# Nanobody replacements against a GreA/GreB family elongation factor

The target is a GreA/GreB family elongation factor from Dyadobacter.

Target sequence: MEGNTPIILRESDFRILKRYVAKMPPNESTESILLYWDLRSAIVVEDEILPENCVRLNSTVKVKEWASNQIMEFSIVTPELANSEKRRISFLDPLGAAFIGLCKMEKIEREIYGNTKCFKILDVRHPTNQVKI

Starting nanobody, numbered sequentially along the chain: QVQLQESGGGLVQAGGSLRLSCTYSGQTSRIYVMGWFRQAPGKERETVATIRRSTGEAQYADAVKGRFTISRDNAKDTVYLEMNSLKPEDTAVYYCASFLSRRAPGPLSNWGQGTQVTVSS

Computed backbone of the complex, before any changes:
Amino acid sequence: MEGNTPIILRESDFRILKRYVAKMPPNESTESILLYWDLRSAIVVEDEILPENCVRLNSTVKVKEWASNQIMEFSIVTPELANSEKRRISFLDPLGAAFIGLCKMEKIEREIYGNTKCFKILDVRHPTNQVKI
Amino acid sequence: QVQLQESGGGLVQAGGSLRLSCTYSGQTSRIYVMGWFRQAPGKERETVATIRRSTGEAQYADAVKGRFTISRDNAKDTVYLEMNSLKPEDTAVYYCASFLSRRAPGPLSNWGQGTQVTVSS
């Protein structure tokens, strides 16, 4: 059966991702190739309609690696905002590309060093308006 | 899992043509994208063309647009690369690869062993 279910993106994110993918050099990673094809079949919705539990640009995701029980937390951002010390991962990075367009409680499986590892999205948080100082 | 075998490489003079074939077998029902890639000596491997298995929709690197055509025949579990107007800079090992959806279990990509294409001036 087909394992390429369309991803769901808010319109503002779709425009950003499409712009980056259009500029990619030809020796991109597996994840970037798949992002290109995912965008061509994406379901694009108005920003207000995207469910709160779905990963969008600038979201912070909390994921669990199942075998080790390790919990990781990071934000998925545009490449120019990436910063490993601030746990900001580019959507072009394999890890960032893997989660964009997925929702809370979804799982992904990825082979790392010959071992299949399963990650589960435990939580998705989005940037809030500034809190009054 | 998916096994891939390339064929059709060889030596050809500039301006000539070659057709590469890649047969795939195994658990092929979840293949999302197929592609051709190449690696010249001392260079990083680069994308030549990719194709969505279900629709036949294709994407090409700028360097090969208008000269190369990727296609697939799902009845024969085969993907092709027709290379025309070949140039010496097309000389490389050409690899076939298959890609699964990001949500699929296991490795996202599977690669063939490669076939040499050499274009003499």
């Amino acid at each position: 059966m087909e394992g390429n279910t369309p991803i769901i993106l808010r319109e503002s994110d779709f425009r950003i991702l499409k712009r980056y993918v259009a500029k990619m050099p030809p020796n991109e990673s597996t994840e970037s190739i798949l992002l290109y094809w995912d965008l061509r079949s994406a379901i694009v919705v108005e920003d207000e309609i995207l469910p709160e539990n779905c990963v969008r640009l600038n979201s912070t995701v909390k994921v669990k690696e199942w075998a080790s029980n390790q919990i990781m937390e990071f934000s998925i951002v545009t490449p120019e905002l990436a910063n490993s010390e601030k746990r900001r991962i580019s959507f072009l990075d394999p890890l960032g590309a893997a989660f964009i367009g997925l929702c809370k409680m979804e799982k992904i499986e990825r082979e790392i060093y010959g071992n299949t590892k399963c990650f589960k999205i435990l939580d998705v948080r989005h940037p809030t308006n500034q809190v009054k100082i | 899992q998916v096994q891939l075998q390339e064929s059709g490489g060889g030596l050809v003079q500039a301006g000539g043509s070659l057709r590469l074939s890649c047969t795939y077998s195994g658990q092929t029902s979840r293949i999302y994208v197929m592609g051709w890639f190449r690696q010249a000596p001392g260079k990083e491997r680069e994308t030549v063309a990719t194709i969505r298995r279900s629709t036949g929709e294709a994407q090409y690197a700028d360097a090969v647009k208008g000269r190369f055509t990727i296609s697939r025949d799902n009845a024969k579990d085969t993907v092709y690369l027709e290379m025309n107007s070949l140039k010496p800079e097309d000389t490389a090992v050409y690899y076939c690869a298959s890609f699964l959806s990001r949500r699929a279990p296991g490795p996202l990509s599977n690669w063939g062993q490669g076939t040499q294409v050499t274009v003499s001036s």

All structures and binding effects described here are computed, not measured.

## Variant 1: G106E

Binder G106, in the CDR3 loop, only grazes target E109. What does glutamate do here?

Result: Predicted binding is about the same, so the starting nanobody remains the parent sequence. E106 hydrogen-bonds to target E109 through its backbone, a contact that needs no glutamate side chain.

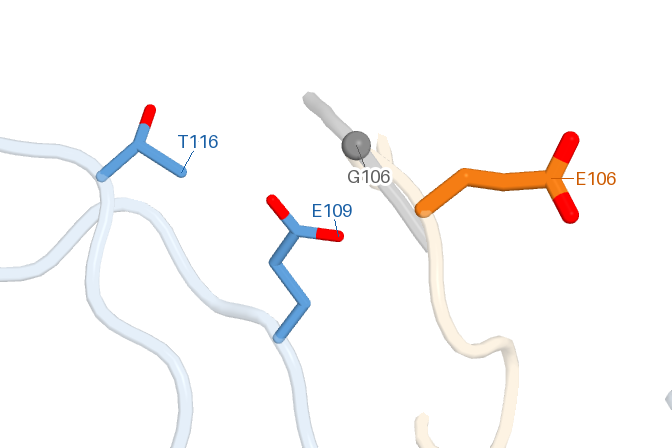
G106E near target E109 and T116, with the old side chain gray, the new one orange and target residues blue. These views use one predicted model apiece and draw its polar contacts as dashes; the text follows the consensus of the predictions, so the two can differ.

## Variant 2: R103Q

In CDR3, R103 rests against target L102 and forms a salt bridge with target E106. How does neutral glutamine compare?

Result: The replacement is predicted to boost binding, and this variant becomes the parent sequence. Q103 lies against target T5 and hydrogen-bonds to its backbone, while binder R102 gains contact with target E31 and L102. These gains may outweigh the lost salt bridge.

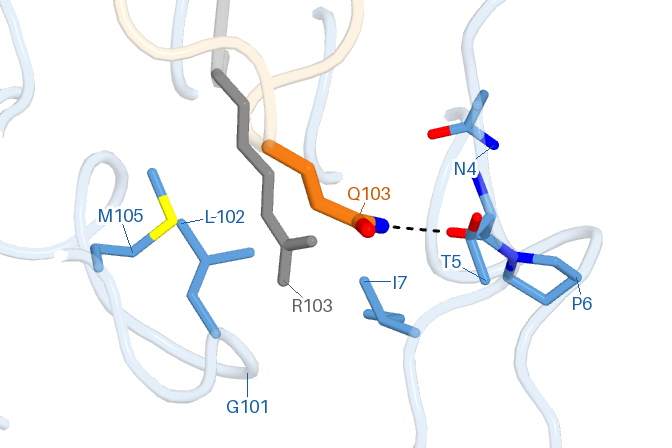
R103Q beside target T5, I7 and L102.

## Variant 3: Y32R

Y32 in CDR1 nestles against target N4, L34 and W37, hydrogen-bonding to D38 and the backbone of W37 and D38. What happens with arginine?

Result: This variant is a far poorer predicted binder. R32 merely brushes target N4. Despite the acidic target D38 nearby, a positive charge apparently cannot replace tyrosine's ring and hydroxyl.

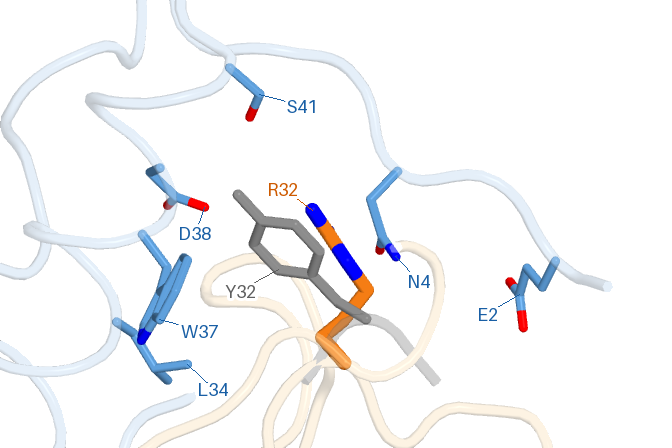
Y32R among target N4, L34, W37 and D38.

## Variant 4: A58R, S101R and R102Y

A58 in CDR2 skims target W37, and S101 in CDR3 hydrogen-bonds to target N4. Neighboring R102 contacts target E31, L34, L35 and L102, pairs with D38 and bonds to the backbone of A97 and I100. What follows from replacing all three?

Result: The variant underperforms in silico. The pose shifts, R101 takes over the salt bridge to target D38, and Y102 meets target L34, A97 and R110, while R58 stays peripheral. Losing R102's hydrogen bonds is a plausible cost, though no replacement is isolated.

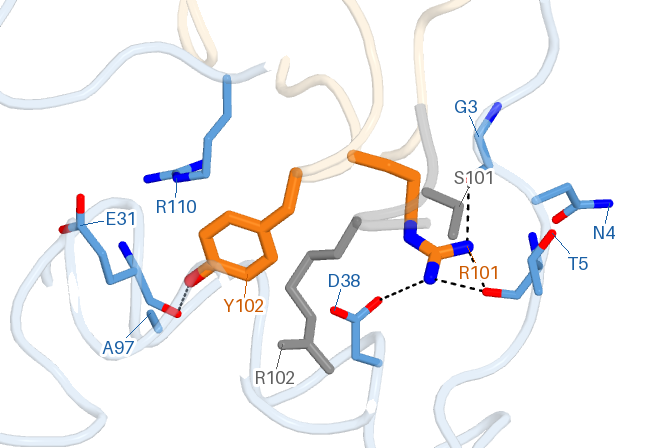
R102Y and S101R with target N4, D38, A97 and R110.

## Variant 5: T50P, L100Y and P107E

T50 in CDR2 touches and hydrogen-bonds to target W37. In CDR3, L100 grazes target L34 and P107 leans on target E109. How does this combination fare?

Result: It is predicted to diminish binding. P50 contacts target M24 and W37 but lacks the hydrogen bond, Y100 adds little, and E107 approaches the acidic target E111. Both the missing bond and charge repulsion could contribute.

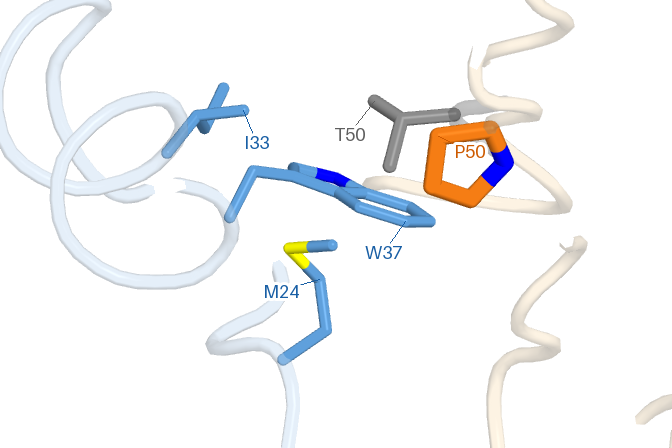
T50P near target M24, I33 and W37.

## Variant 6: R30S, S101G and Q103R

R30 in CDR1 hardly reaches target G3, while binder S101 and Q103 hydrogen-bond to target N4 and T5, respectively. What if the first two shrink and arginine returns at 103?

Result: Predicted binding is essentially unchanged, and the parent sequence stays. S30 and G101 make only glancing contacts, while R103 touches target T5 and regains the salt bridge to target E106. Since glutamine alone is favored at 103, the other replacements may offset its removal.

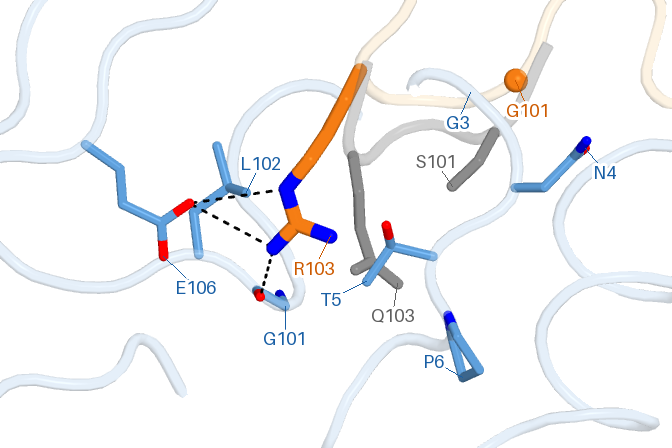
Q103R and S101G with target N4, T5 and E106.

## Variant 7: S101T, R102I and P107F

Binder S101 bonds to target N4, R102 pairs with target D38, and P107 touches target E109. What does a more hydrophobic CDR3 do?

Result: The variant underperforms by a wide margin in silico. It cannot be placed reliably, so its contacts are unknown. Isoleucine cannot supply arginine's salt bridge or side-chain hydrogen bonds, making R102I a suspect, although the other replacements may matter too.

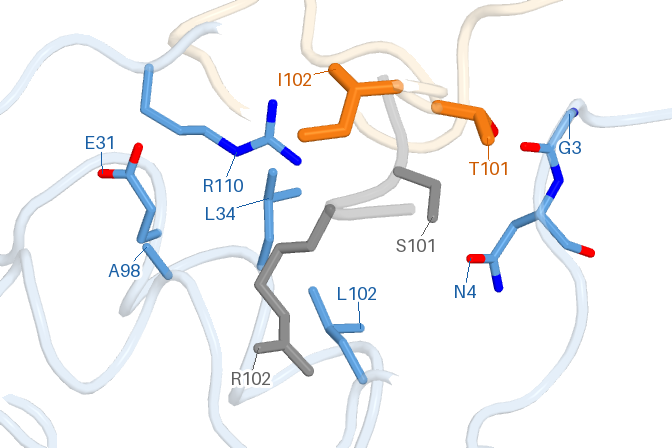
R102I and S101T overlaid on the parent pose, near target N4, L34 and R110.

## Variant 8: Y32T

Binder Y32 spans target N4, L34, W37 and D38. How does threonine, a smaller residue that also carries a hydroxyl, compare?

Result: Threonine gives a poorer predicted binder. T32 retains only faint contact with target L34. Its side chain is probably too short to reach tyrosine's hydrogen-bond partners.

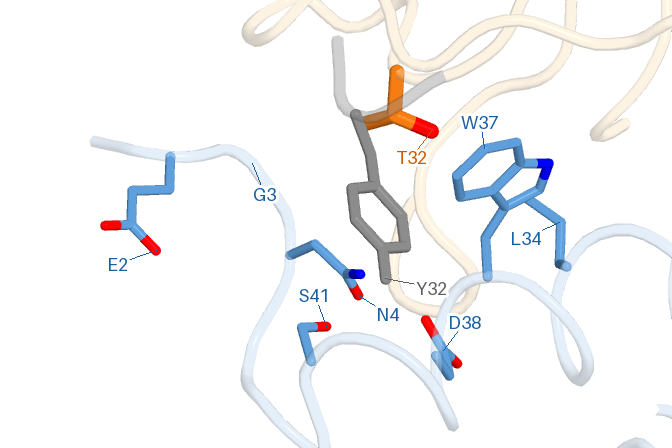
Y32T with target N4, L34, W37 and D38.

## Variant 9: R52L, A104S and S109E

R52 in CDR2 pairs with target E2, lies against W37 and bonds to S41. In CDR3, the A104 backbone bonds to target R110, and S109 brushes target T30. What is the joint effect of replacing them?

Result: Together they are predicted to diminish binding. L52 keeps only the contact with target W37, and S104 loses the backbone bond. E109 gains a hydrogen bond to target T30, apparently too little to compensate.

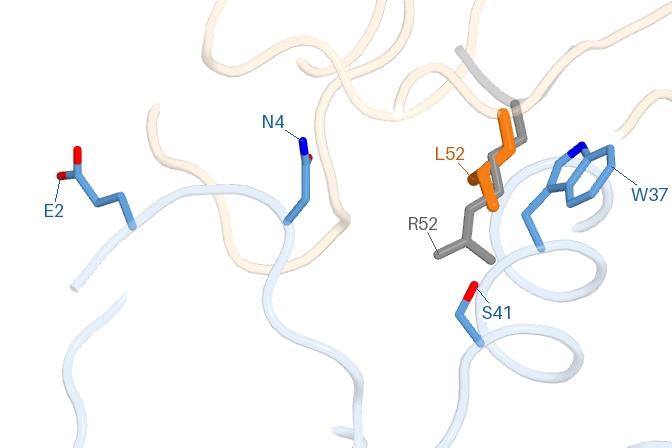
R52L beside target E2, W37 and S41.

## Variant 10: L100S, P107R and S109D

Within CDR3, L100 and S109 lightly touch target L34 and T30, respectively, and P107 rests on target E109. How do three more polar residues perform?

Result: This variant outperforms the parent sequence in silico and takes its place. R107 forms a salt bridge with target E111, D109 hydrogen-bonds to target T30, and S100 remains marginal. Binder G106 also gains a backbone-to-backbone bond with target E111. Charge matching and a better-seated loop may explain the gain, but no single replacement can be credited.

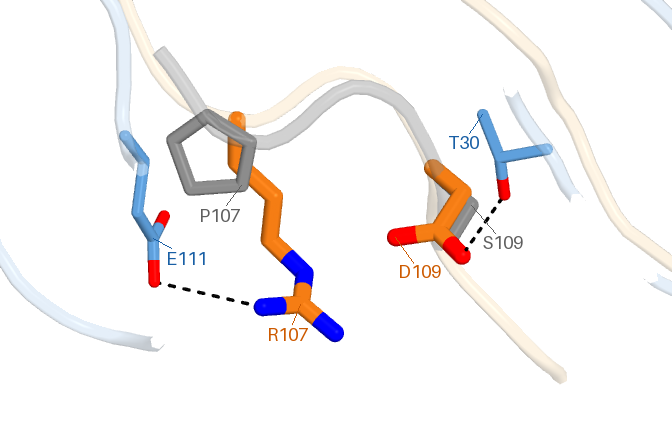
P107R and S109D near target T30 and E111, with the earlier binder overlaid on the variant's pose.

## Variant 11: F99Y

F99 in CDR3 sits against target T30, I33 and L34. What does adding a hydroxyl to its ring do?

Result: The replacement is predicted to diminish binding sharply, and no dependable complex emerges. This largely nonpolar patch of helix may offer the hydroxyl neither room nor a suitable partner.

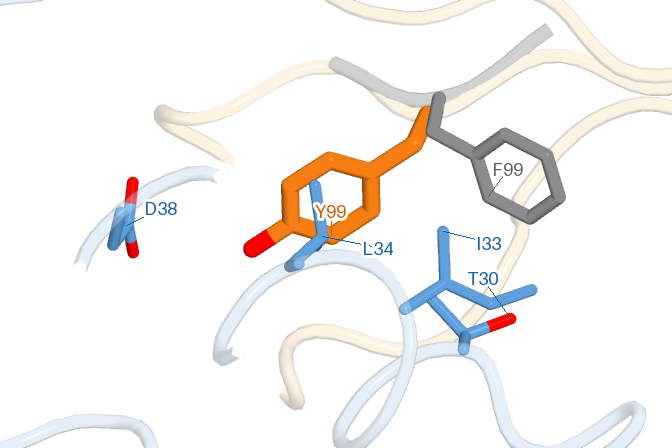
F99Y overlaid on the parent pose, beside target T30, I33 and L34.

## Variant 12: R53N, S54T and R107Y

In CDR2, R53 has no consistent target contact, while S54 hydrogen-bonds to target E2. Binder R107 pairs with target E111. How do these replacements affect the interface?

Result: The variant is a poorer predicted binder. Neither N53 nor T54 holds a contact, Y107 only skims target E111, and binder G106 loses its bond to that residue. The cost could arise in either loop.

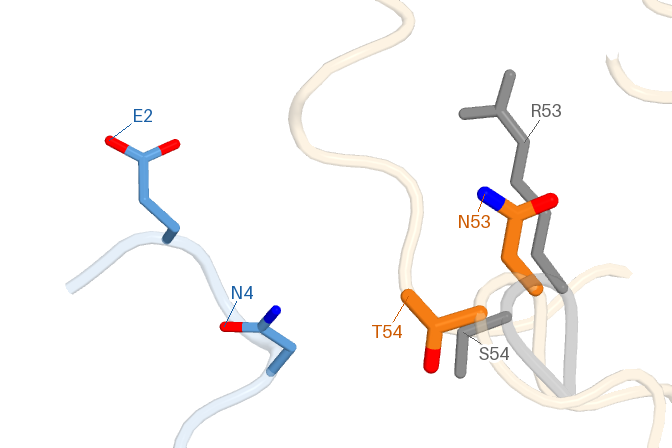
S54T and R53N near target E2 and N4.

## Variant 13: Y32K, G106E and D109N

Binder Y32 engages target W37 and D38, the G106 backbone bonds to target E109, R110 and E111, and binder D109 bonds to target T30. What happens when all three change?

Result: In silico, the variant underperforms heavily. The pose shifts and K32 forms a salt bridge with target D38, but binder E106 and N109 lose their hydrogen bonds. Removing tyrosine probably contributes, given the earlier results at 32.

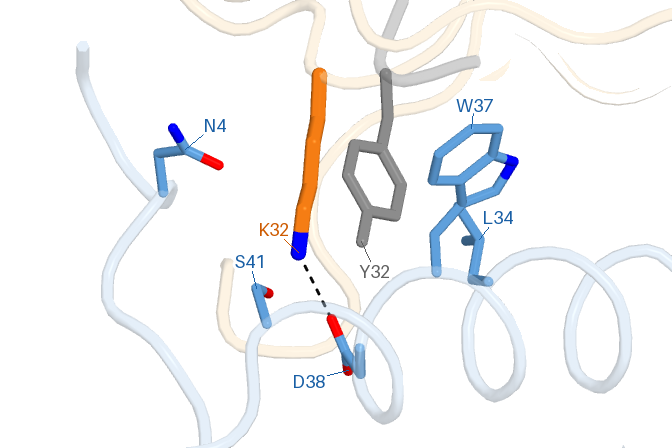
Y32K among target L34, W37 and D38.

## Variant 14: S54T

Binder S54 touches and hydrogen-bonds to target E2. What does threonine do on its own?

Result: It makes a much poorer predicted binder, with no trustworthy placement on the target. The branched side chain may crowd the site or disturb CDR2. The contacts do not explain why the penalty is milder in variant 12.

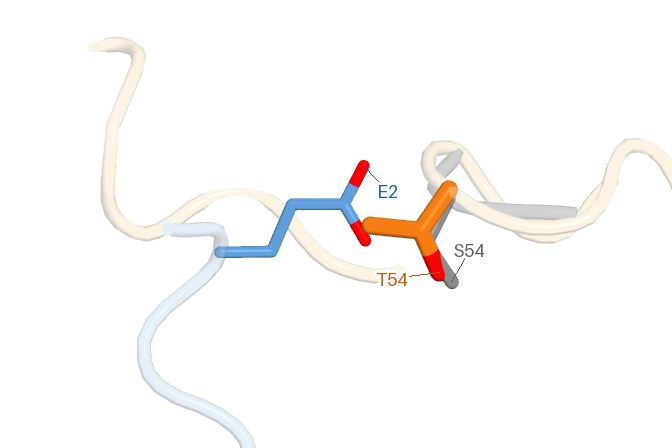
S54T overlaid on the parent pose, next to target E2.

## Variant 15: S54G

Glycine removes the S54 side chain that bonds to target E2. How does the nanobody respond?

Result: Predicted binding holds about level, and the parent sequence is kept. G54 makes no lasting contact. The bond therefore seems dispensable, suggesting that threonine's penalty comes from its shape.

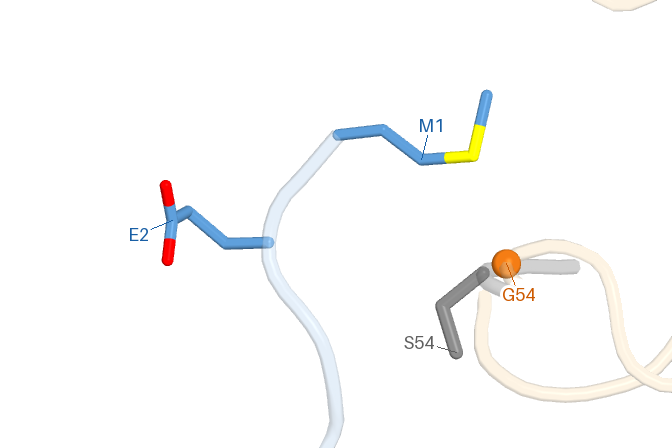
S54G near target M1 and E2.

## Variant 16: I31Y

I31 in CDR1 makes only passing contact with target E2. What does a larger, aromatic residue do?

Result: The variant underperforms in silico. Y31 still scarcely reaches target E2, and binder S54 loses its contact there. Because S54G tolerates that loss, the contacts leave this outcome unexplained.

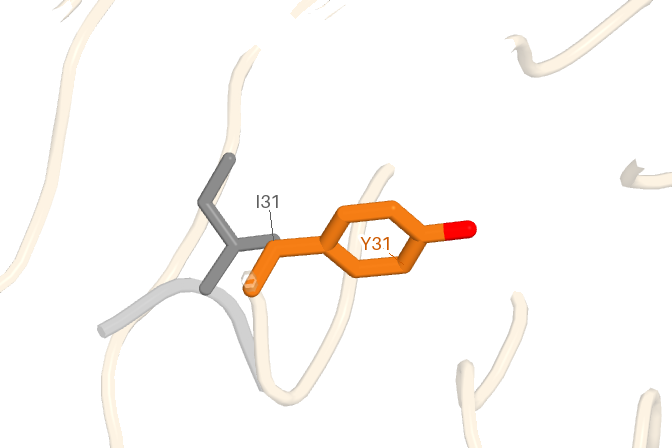
I31Y, with no target residue close enough to draw.

## What this target wants from a binder

The best design is variant 10, carrying L100S, R103Q, P107R and S109D. It is a far better predicted binder than the starting nanobody, with moderate confidence in its modelled interface.

Final sequence: QVQLQESGGGLVQAGGSLRLSCTYSGQTSRIYVMGWFRQAPGKERETVATIRRSTGEAQYADAVKGRFTISRDNAKDTVYLEMNSLKPEDTAVYYCASFSSRQAPGRLDNWGQGTQVTVSS

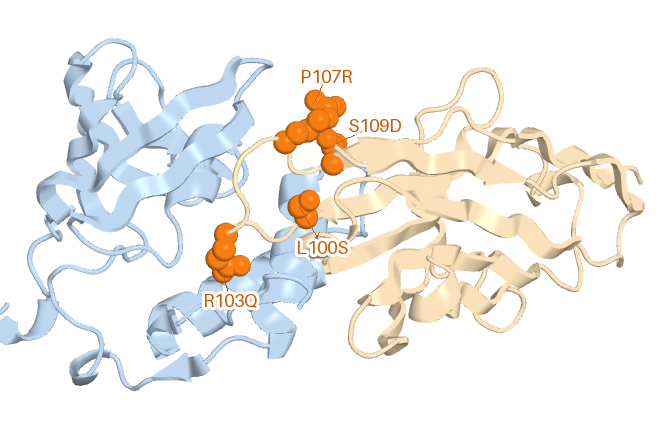
The final complex, with the target pale blue, the binder pale orange and side chains that differ from the start as orange spheres.

The predictions favor two aromatic binder residues against the target helix bearing I33, L34, W37 and D38: tyrosine at 32 for packing and hydrogen bonds, and phenylalanine at 99 for nonpolar contact. They also favor glutamine at binder 103, beside target T5. Single replacements support each of these choices.

Combined replacements suggest, less firmly, keeping binder T50 and R52 against target W37, and arginine at binder 102 for target D38. They also point to a positive side chain at binder 107 for target E111, and aspartate at binder 109 for target T30, with the CDR3 backbone bonded along the target's E109–E111 strand.

The predictions disfavor basic or short residues at binder 32, an added hydroxyl at 99, threonine at 54 and tyrosine at 31. An acidic residue at 107 is probably also best avoided.